User: The binder covers a mostly helical surface on a bacterial nucleotidyltransferase substrate binding protein of the HI0074 family.

Target: MKSGKLENSLINLRKATDRFAEALQEAQSSIVMDATIQWFEFTYELMWKTLKIFLEDIHGIRAVSPRLVFKEAYALSIIEQEDIFLEMIQSRNLLSHTYNEEQAEQIYKKCPLYLSAINDLYQRISVS

Starting binder: DDDDDDDDDDLESLRRILVKAAKRVKKALGNPDVPIEDKIMQITSLPQMLEIFLEYVKLVMQQ

Computed backbone of the complex, before any changes:
Amino acid sequence: MKSGKLENSLINLRKATDRFAEALQEAQSSIVMDATIQWFEFTYELMWKTLKIFLEDIHGIRAVSPRLVFKEAYALSIIEQEDIFLEMIQSRNLLSHTYNEEQAEQIYKKCPLYLSAINDLYQRISVS
Amino acid sequence: DDDDDDDDDDLESLRRILVKAAKRVKKALGNPDVPIEDKIMQITSLPQMLEIFLEYVKLVMQQ
């Protein structure tokens, strides 16, 4: 059973994942890469916040950081590959500071993997 | 008032991403080397992101 807050958070996350996927379908350019990275940042934030709500509402677990949220989700088998989500933490932290085009491109190339992991997570918490 | 502090932190991270996106749109619009198709994509992305942000604001203000 999902609360109204969790249900609305899932709707927002799905909208963000749709836009992230649309950006990834465009031919690569510096502008497409920038837009895709912005959607990764935004989708990532919504994703771990949605998972935080899920853990509290469904499992009674209060986790207050992305690292703790992903650790608890992995322990509950909500996510299968914790390492991908830990990598997202690193990529998100890098994007919060000044970065060069090489760093941006490295993150951009990982975005299809990140989107796939976020979609898998979304499906798991939507049916629970 | 514990609720206010937590909700503000959640909103702040998303708000900062929006501000960064707006700055990138401004930069792209001012750069004549950016193709018009790419400028349109950037201009379109920002309202889409804002819409989701506003729905999230409603969510945290309702509890």
């Amino acid at each position: 059973m999902k609360s109204g807050k969790l249900e609305n958070s899932l709707i927002n996350l799905r909208k963000a994942t749709d836009r992230f996927a649309e950006a990834l379908q465009e031919a690569q350019s510096s502008i497409v890469m920038d837009a895709t990275i912005q959607w990764f940042e935004f989708t990532y934030e919504l994703m771990w916040k949605t998972l935080k709500i899920f853990l509290e509402d469904i499992h009674g677990i209060r986790a207050v950081s992305p690292r703790l949220v992903f650790k608890e989700a992995y322990a509950l088998s909500i996510i299968e590959q914790e390492d991908i989500f830990l990598e997202m933490i690193q990529s998100r932290n890098l994007l919060s500071h000044t970065y060069n085009e090489e760093q941006a491109e490295q993150i951009y190339k990982k975005c299809p993997l990140y989107l796939s992991a976020i979609n898998d997570l979304y499906q798991r918490i939507s049916v629970s | 008032d514990d609720d206010d502090d937590d909700d503000d932190d959640d909103l702040e991270s998303l708000r900062r991403i929006l501000v960064k996106a707006a700055k990138r749109v401004k930069k792209a619009l001012g750069n004549p080397d950016v193709p018009i198709e790419d400028k349109i994509m950037q201009i379109t992305s920002l309202p889409q992101m804002l819409e989701i942000f506003l729905e999230y604001v409603k969510l945290v203000m309702q509890q």

What does that surface offer?

Advisor: Target Trp39, Phe42 and Leu46 form a hydrophobic center, with Ile31 and Val32 toward one end. Charged residues, including Arg19, Glu41, Glu45 and Lys49, line its edges, and two binder helices lie across it. All structures and outcomes here are model predictions, untested by experiment.

User: Each mutant changes the parent, the best binder so far, and the residues it touches are the target's. What about Lys20→Tyr, Ala21→Val, Gln48→Leu and Ile52→Thr?

Advisor: Lys20 forms a salt bridge with target Glu41, Ala21 grazes Gln38, Gln48 lies against Arg19 and Trp39, and Ile52 nestles among Asn12, Lys15, Ala16, Trp39 and Phe42. The mutant is predicted to bind far more weakly, with no reliable placement. Losing both a charge pair and hydrophobic bulk may be responsible.

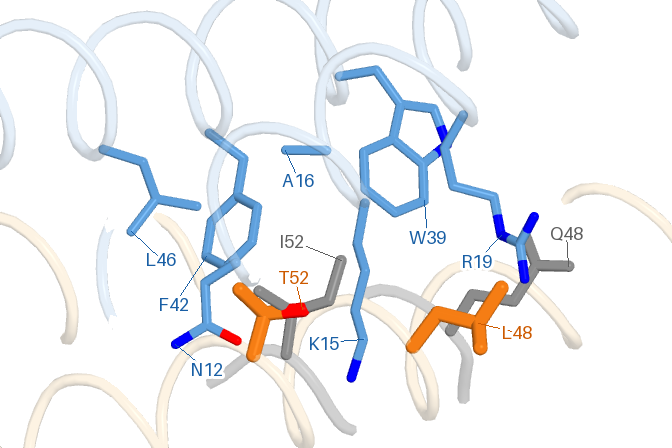
Ile52→Thr and Gln48→Leu near target Arg19, Trp39 and Phe42, with old side chains gray, new ones orange and target residues blue. Throughout, dashed lines are the polar contacts of just the one model drawn; the text counts only contacts that most of the models share.

User: And Met49→Gln, Ile52→Leu, Leu59→Tyr and Gln63→Phe?

Advisor: Met49 covers target Gln38, Trp39 and Phe42 beside Ile52. Leu59 meets Lys5, Asn8 and Ser9, while Gln63 brushes Lys5. The modelled interaction gets much weaker. Leu52 keeps its partners, Tyr59 retains only Asn8, and Gln49 hydrogen-bonds to Gln38 but puts a polar amide against aromatic rings, a plausible cost.

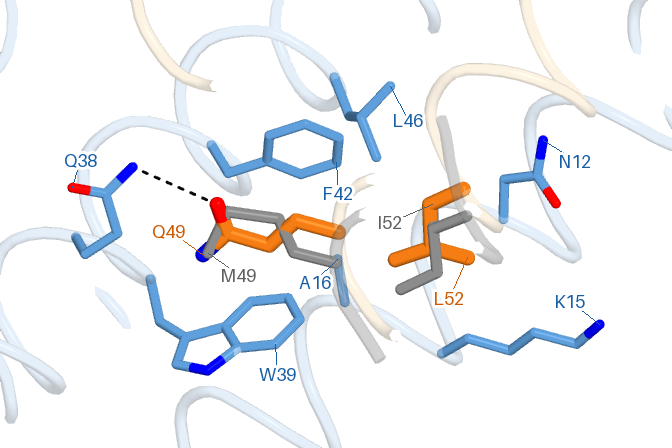
Ile52→Leu and Met49→Gln with target Gln38, Trp39 and Phe42.

User: What happens with Asp10→Met, Leu14→Val and Phe53→Leu?

Advisor: Asp10 rests against target Lys49, Leu14 against Phe42, Glu45 and Leu46, and Phe53 against Phe42. A large loss is predicted, and the binding position is uncertain. Shrinking two side chains around target Phe42 could leave it poorly covered.

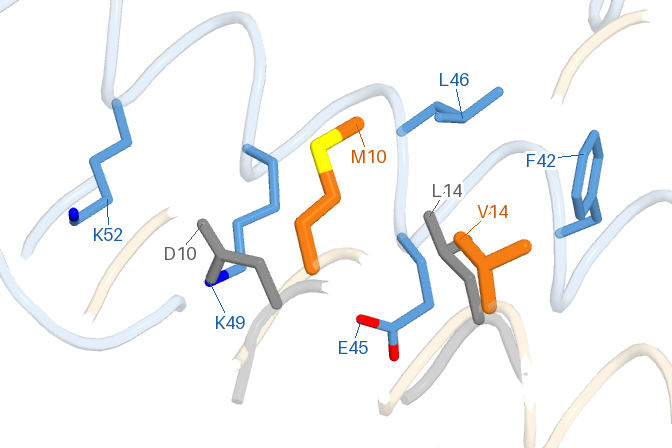
Leu14→Val and Asp10→Met with target Phe42, Leu46 and Lys49.

User: How about Asp10→Phe, Asp38→Trp, Gln42→Met and Glu55→Asn?

Advisor: Asp10 adjoins target Lys49, Asp38 hydrogen-bonds to Ser29, Gln42 touches Ile31, and Glu55 just reaches Asn12. These changes are expected to reduce affinity. Phe10 spreads onto Glu45 and Leu46, and Asn55 bonds to Asn12, but the Ser29 bond disappears, as does binder Leu14's contact with Leu46. The added bulk may disturb the fit.

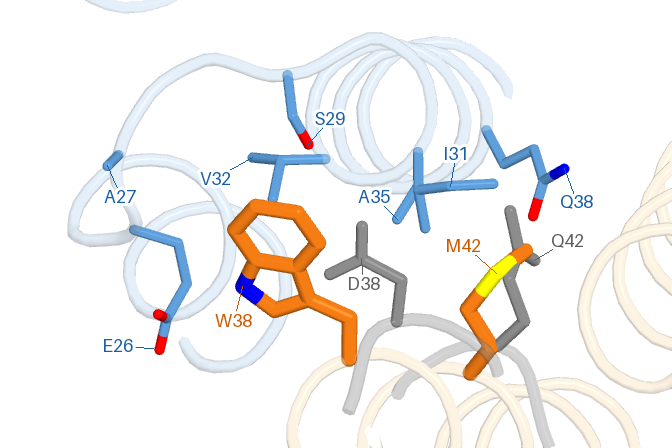
Asp38→Trp and Gln42→Met near target Ser29, Ile31 and Val32.

User: Take Arg24→Leu, Met41→Leu, Tyr56→Phe and Leu59→Met.

Advisor: Arg24 touches target Gln38 and hydrogen-bonds to Tyr99. Met41 covers Ile31, Val32 and Ala35, Tyr56 meets Leu46 and Lys49, and Leu59 lies by Lys5, Asn8 and Ser9. This mutant is predicted to bind more tightly and becomes the parent. Leu24 settles against Asp34 and Gln38, Leu41 reaches Ala23, and binder Lys27 gains a salt bridge to Asp34. Phe56 and Met59 touch fewer residues. The leucines may suit this end of the site, though no change is isolated.

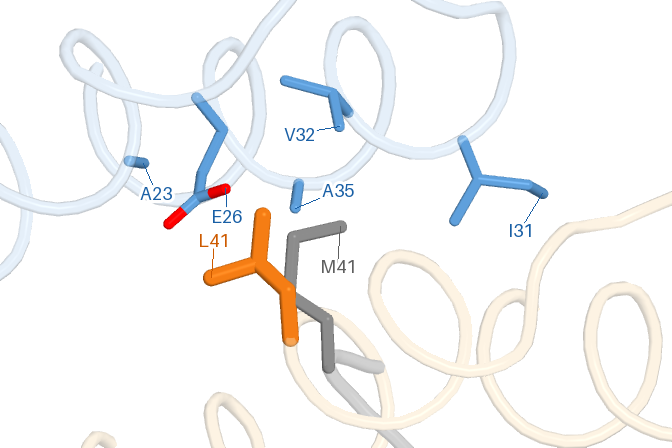
Met41→Leu with target Ala23, Val32 and Ala35.

User: From that parent, what do Lys20→Val, Gln48→His, Met49→Val and Met59→Phe do?

Advisor: Lys20 pairs with target Glu41, Gln48 and Met49 flank Trp39, and Met59 touches Lys5 and Ser9. The prediction is a steep loss, without a dependable bound structure. Valine probably replaces neither lysine's charge nor methionine's reach, and it favors helices less.

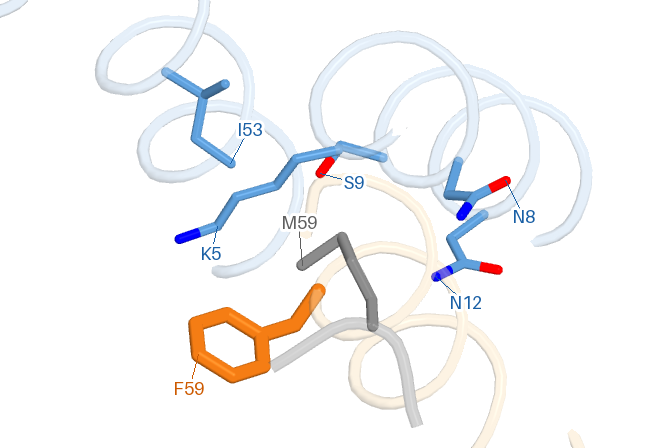
Met59→Phe near target Lys5 and Ser9, with the mutant overlaid on the parent's pose.

User: What about Ile17→Ser, Lys20→Asn, Leu41→Val and Gln48→Pro?

Advisor: Ile17 sits on target Glu41, Phe42 and Glu45, next to Lys20's salt bridge. Leu41 spans Ala23, Val32 and Ala35, and Gln48 meets Arg19 and Trp39. Much weaker binding is predicted. Ser17 loses Glu45, Asn20 offers Glu41 only a hydrogen bond, and Val41 keeps just Val32. Proline may also strain the second helix.

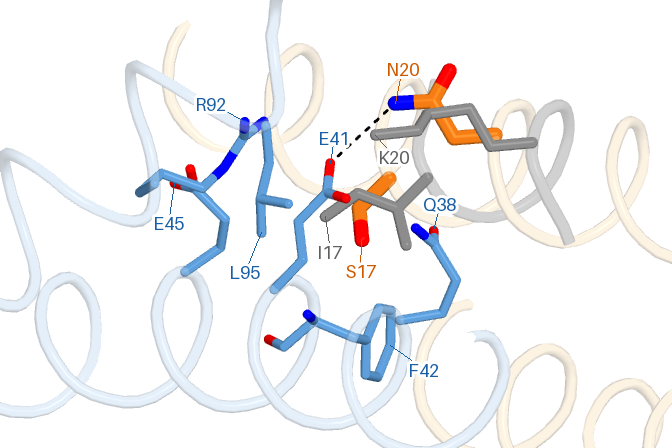
Ile17→Ser and Lys20→Asn with target Glu41, Phe42 and Glu45.

User: And Asp6→Glu, Val19→Gln and Lys39→Gln?

Advisor: Asp6 skims target Lys52 and Val64, and the other two have no lasting partners. The modelled interaction gets far weaker, and its geometry is unreliable. The contacts don't explain this.

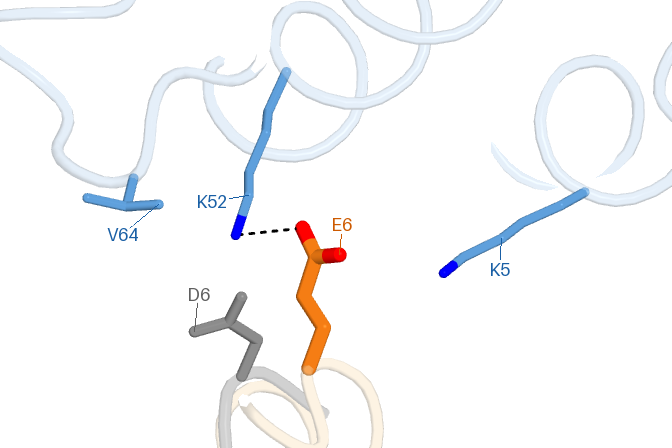
Asp6→Glu near target Lys5, Lys52 and Val64.

User: How do Ile17→Leu, Lys27→Arg and Gln42→Lys fare?

Advisor: Ile17 lies on target Glu41, Phe42 and Glu45, with a backbone hydrogen bond to Gln38. Lys27 pairs with Asp34, and Gln42 bonds to Ala35's backbone. They are expected to reduce affinity sharply. Arg27 keeps the salt bridge and Leu17 the packing, but both hydrogen bonds go. Isoleucine's particular shape may matter here.

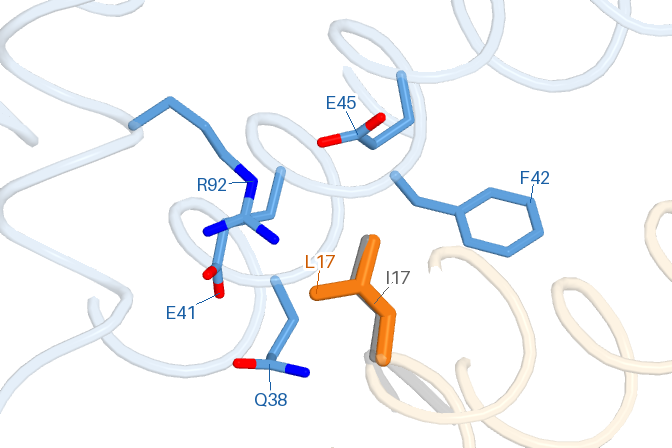
Ile17→Leu with target Gln38, Glu41 and Phe42.

User: Consider Asp6→Glu, Ala28→Val and Phe56→Leu.

Advisor: Asp6 is peripheral, Ala28 touches target Ile31, and Phe56 leans on Lys49. This is a predicted loss. Val28 stays on Ile31, while Leu56 shifts to Glu45 and Leu46, and binder Asp10 and Ser13 lose polar bonds nearby. A ring may support the target's Lys49 better.

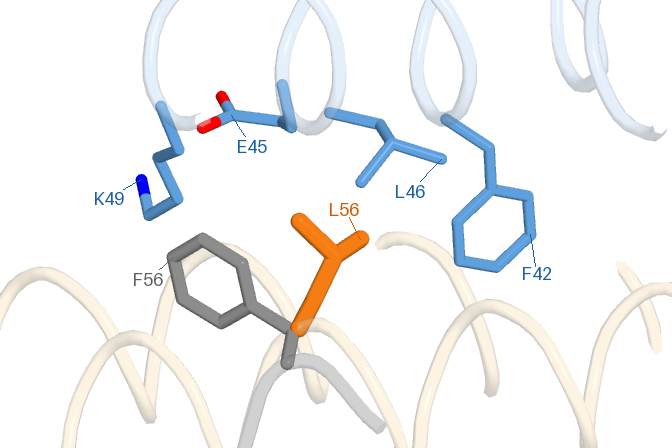
Phe56→Leu near target Glu45, Leu46 and Lys49, with the parent overlaid on the mutant's pose.

User: What of Asp10→Asn, Ile17→Val and Lys27→Arg?

Advisor: Asp10 forms salt bridges with target Lys49 and Lys52, Ile17 covers Glu41, Phe42 and Glu45, and Lys27 pairs with Asp34. The mutant is predicted to bind much more weakly. All those salt bridges vanish, and Val17 no longer reaches Glu45. Lost charge pairing and thinner packing probably combine.

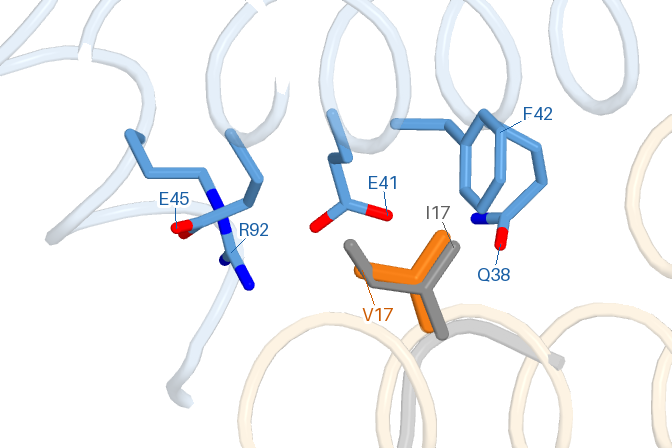
Ile17→Val with target Glu41, Phe42 and Glu45.

User: And Ser13→Tyr, Val34→Thr and Ile52→Leu?

Advisor: Ser13 hydrogen-bonds to target Glu45 and Lys49, Val34 touches Ile31, and Ile52 fills the hollow beside Trp39 and Phe42. A large loss is predicted, with no trustworthy pose. Tyrosine may be too big for serine's place, and leucine may fit the hollow less well.

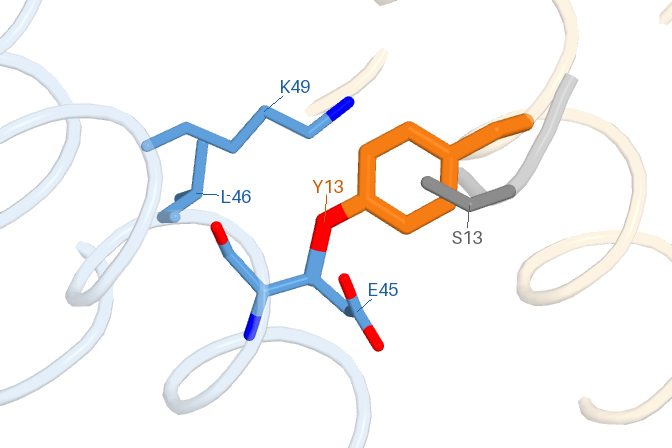
Ser13→Tyr with target Glu45, Leu46 and Lys49.

User: What happens with Asp6→Glu, Gln42→Ala and Gln48→Asp?

Advisor: Asp6 hardly meets the target, Gln42 contacts Ile31 and Ala35, and Gln48 lies against Arg19 and Trp39. The modelled interaction gets stronger, making this the new parent. Asp48 forms a salt bridge with Arg19 while staying on Trp39. Glu6 and Ala42 touch little, so the new charge pair is the likeliest explanation, though it isn't isolated.

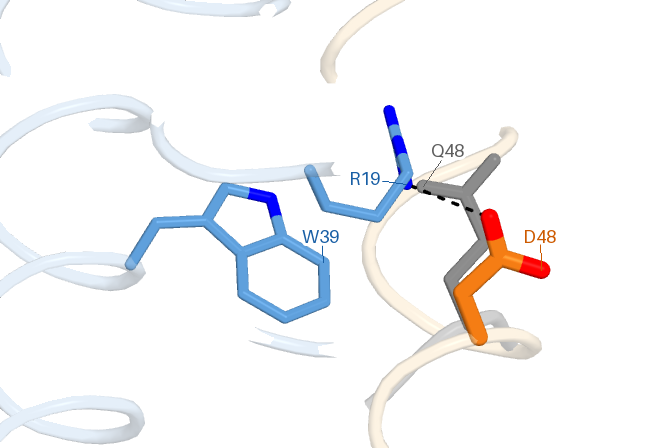
Gln48→Asp with target Arg19 and Trp39.

User: On that parent, how about Lys20→Glu, Leu24→Arg, Asp38→Tyr and Glu55→Leu?

Advisor: Lys20 holds target Glu41 and Gln38, Leu24 covers Ile31, Asp34, Ala35 and Gln38, Asp38 bonds to Ser29, and Glu55 grazes Asn12. Affinity is expected to fall greatly. Arg24 gains bonds to Asp34 and Tyr99, but Tyr38 loses the Ser29 bond and Glu20 is left only skimming Gln38. Repulsion from target Glu41 is a likely cause.

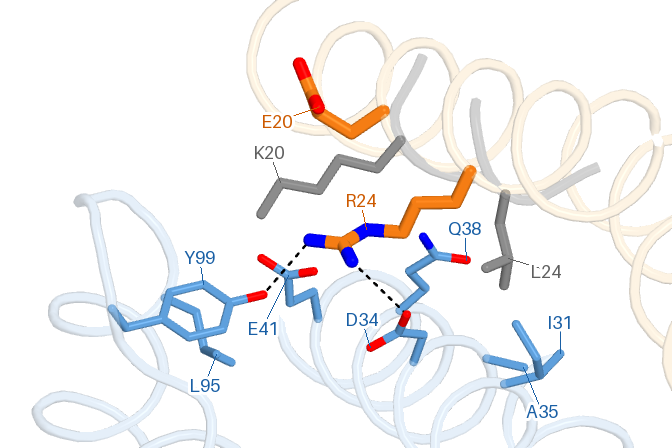
Leu24→Arg and Lys20→Glu near target Asp34, Gln38, Glu41 and Tyr99.

User: Take Leu14→Phe, Ile17→Trp, Ala21→Thr and Ala28→Asp.

Advisor: Leu14 spans target Phe42, Glu45 and Leu46, and Ile17 spans Gln38, Glu41 and Phe42. Ala21 brushes Gln38, and Ala28 touches Ile31. Far weaker binding is predicted. Trp17 adds a hydrogen bond to Glu41, but Phe14 keeps only Phe42, and Asp28 sits near the like-charged Asp34. Crowding and repulsion could both contribute.

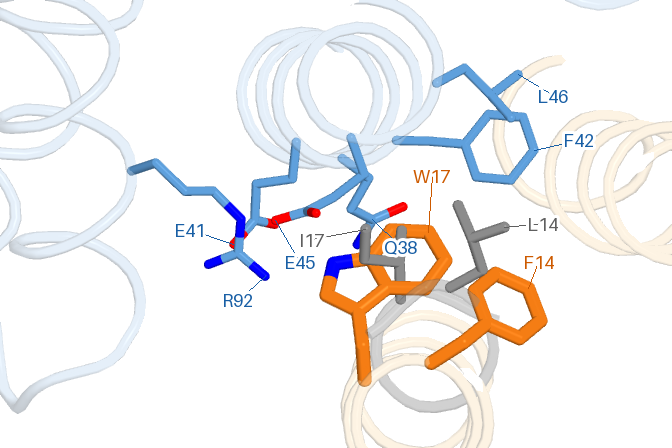
Ile17→Trp and Leu14→Phe with target Glu41, Phe42 and Leu46.

User: What about Asp1→Ser, Leu11→Ile, Thr44→Lys and Lys58→Asp?

Advisor: Only Thr44 has a steady partner, hydrogen-bonding to target Arg19. Predicted affinity is about the same, and the parent stays. None of the new side chains holds the target, and binder Ser13 loses its bond to Glu45. Both bonds seem dispensable, perhaps because binder Asp48 still engages Arg19 and Asp10 regains Lys52.

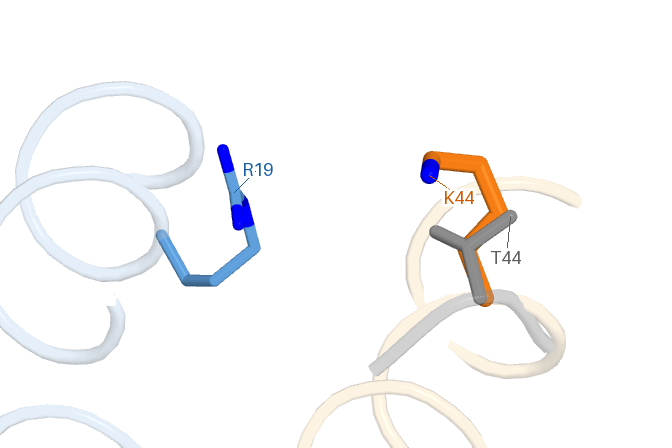
Thr44→Lys beside target Arg19.

User: And Asp5→Glu, Arg16→Asp, Lys27→Arg and Asp33→Ser?

Advisor: Lys27 touches target Ile31 and pairs with Asp34, while the rest make no regular contact. The modelled interaction is essentially unchanged, so the parent is kept. Arg27 preserves the salt bridge and bonds to Ser30. This suggests that the earlier predicted losses involving Arg27 owed more to the accompanying changes.

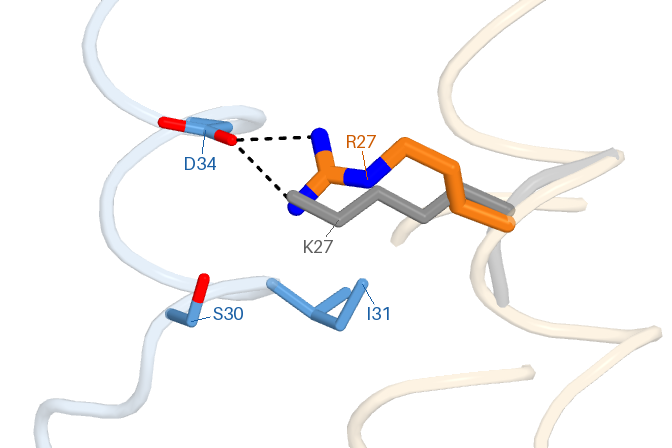
Lys27→Arg with target Ser30, Ile31 and Asp34.

User: How do Ser13→Thr, Leu14→Phe, Phe53→Tyr and Glu55→Leu fare?

Advisor: Ser13 bonds to target Glu45 and Lys49, and Leu14 covers Phe42, Glu45 and Leu46. Phe53 grazes Phe42, as Glu55 does Asn12. The mutant is predicted to bind about as tightly as the parent, which remains. Thr13 loses both hydrogen bonds, but Phe14 keeps leucine's partners and adds Lys49, and Leu55 meets Asn8 and Asn12. Extra packing may compensate, and phenylalanine apparently fits position 14 in this setting.

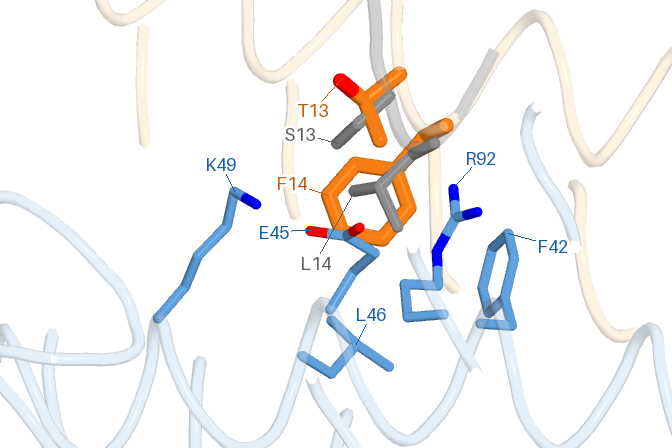
Leu14→Phe and Ser13→Thr with target Phe42, Glu45, Leu46 and Lys49.

User: Which design comes out best overall?

Advisor: The one carrying Asp6→Glu, Arg24→Leu, Met41→Leu, Gln42→Ala, Gln48→Asp, Tyr56→Phe and Leu59→Met. It has a confidently modelled interface and is predicted to bind far more tightly than the starting binder.

Its sequence: DDDDDEDDDDLESLRRILVKAAKLVKKALGNPDVPIEDKILAITSLPDMLEIFLEFVKMVMQQ

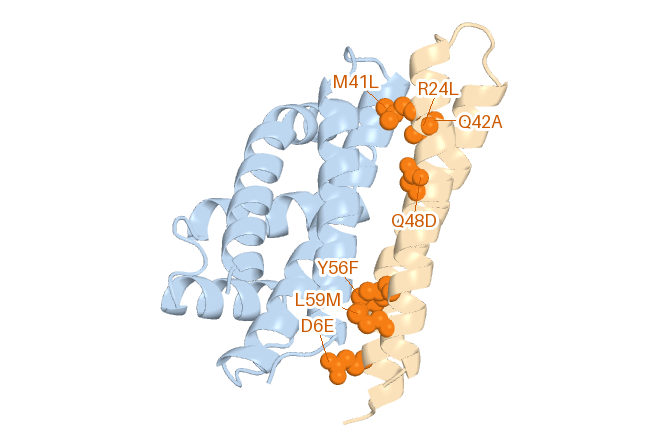
The whole final complex, with the target pale blue, the binder pale orange and side chains that differ from the start as orange spheres.

User: So what does this target want from a binder?

Advisor: The predictions favor hydrophobic cover for target Trp39, Phe42 and Leu46, supplied by binder Ile17, Met49, Ile52 and leucine or phenylalanine at 14. They also favor leucines at binder positions 24 and 41 around target Ala35, and Phe56 against target Lys49.

At the edges they favor complementary charges: binder Lys20 for target Glu41, Asp48 for Arg19, lysine or arginine at 27 for Asp34, and Asp10 near Lys49 and Lys52. Binder Ser13 and Asp38 add hydrogen bonds, though threonine is tolerated at 13.

They argue against removing the positive charge at binder position 20, placing bulky rings at 13 or 38, and reshaping 17, 49 or 52, even by swapping isoleucine for leucine. Because changes come in groups, each of these preferences remains an inference.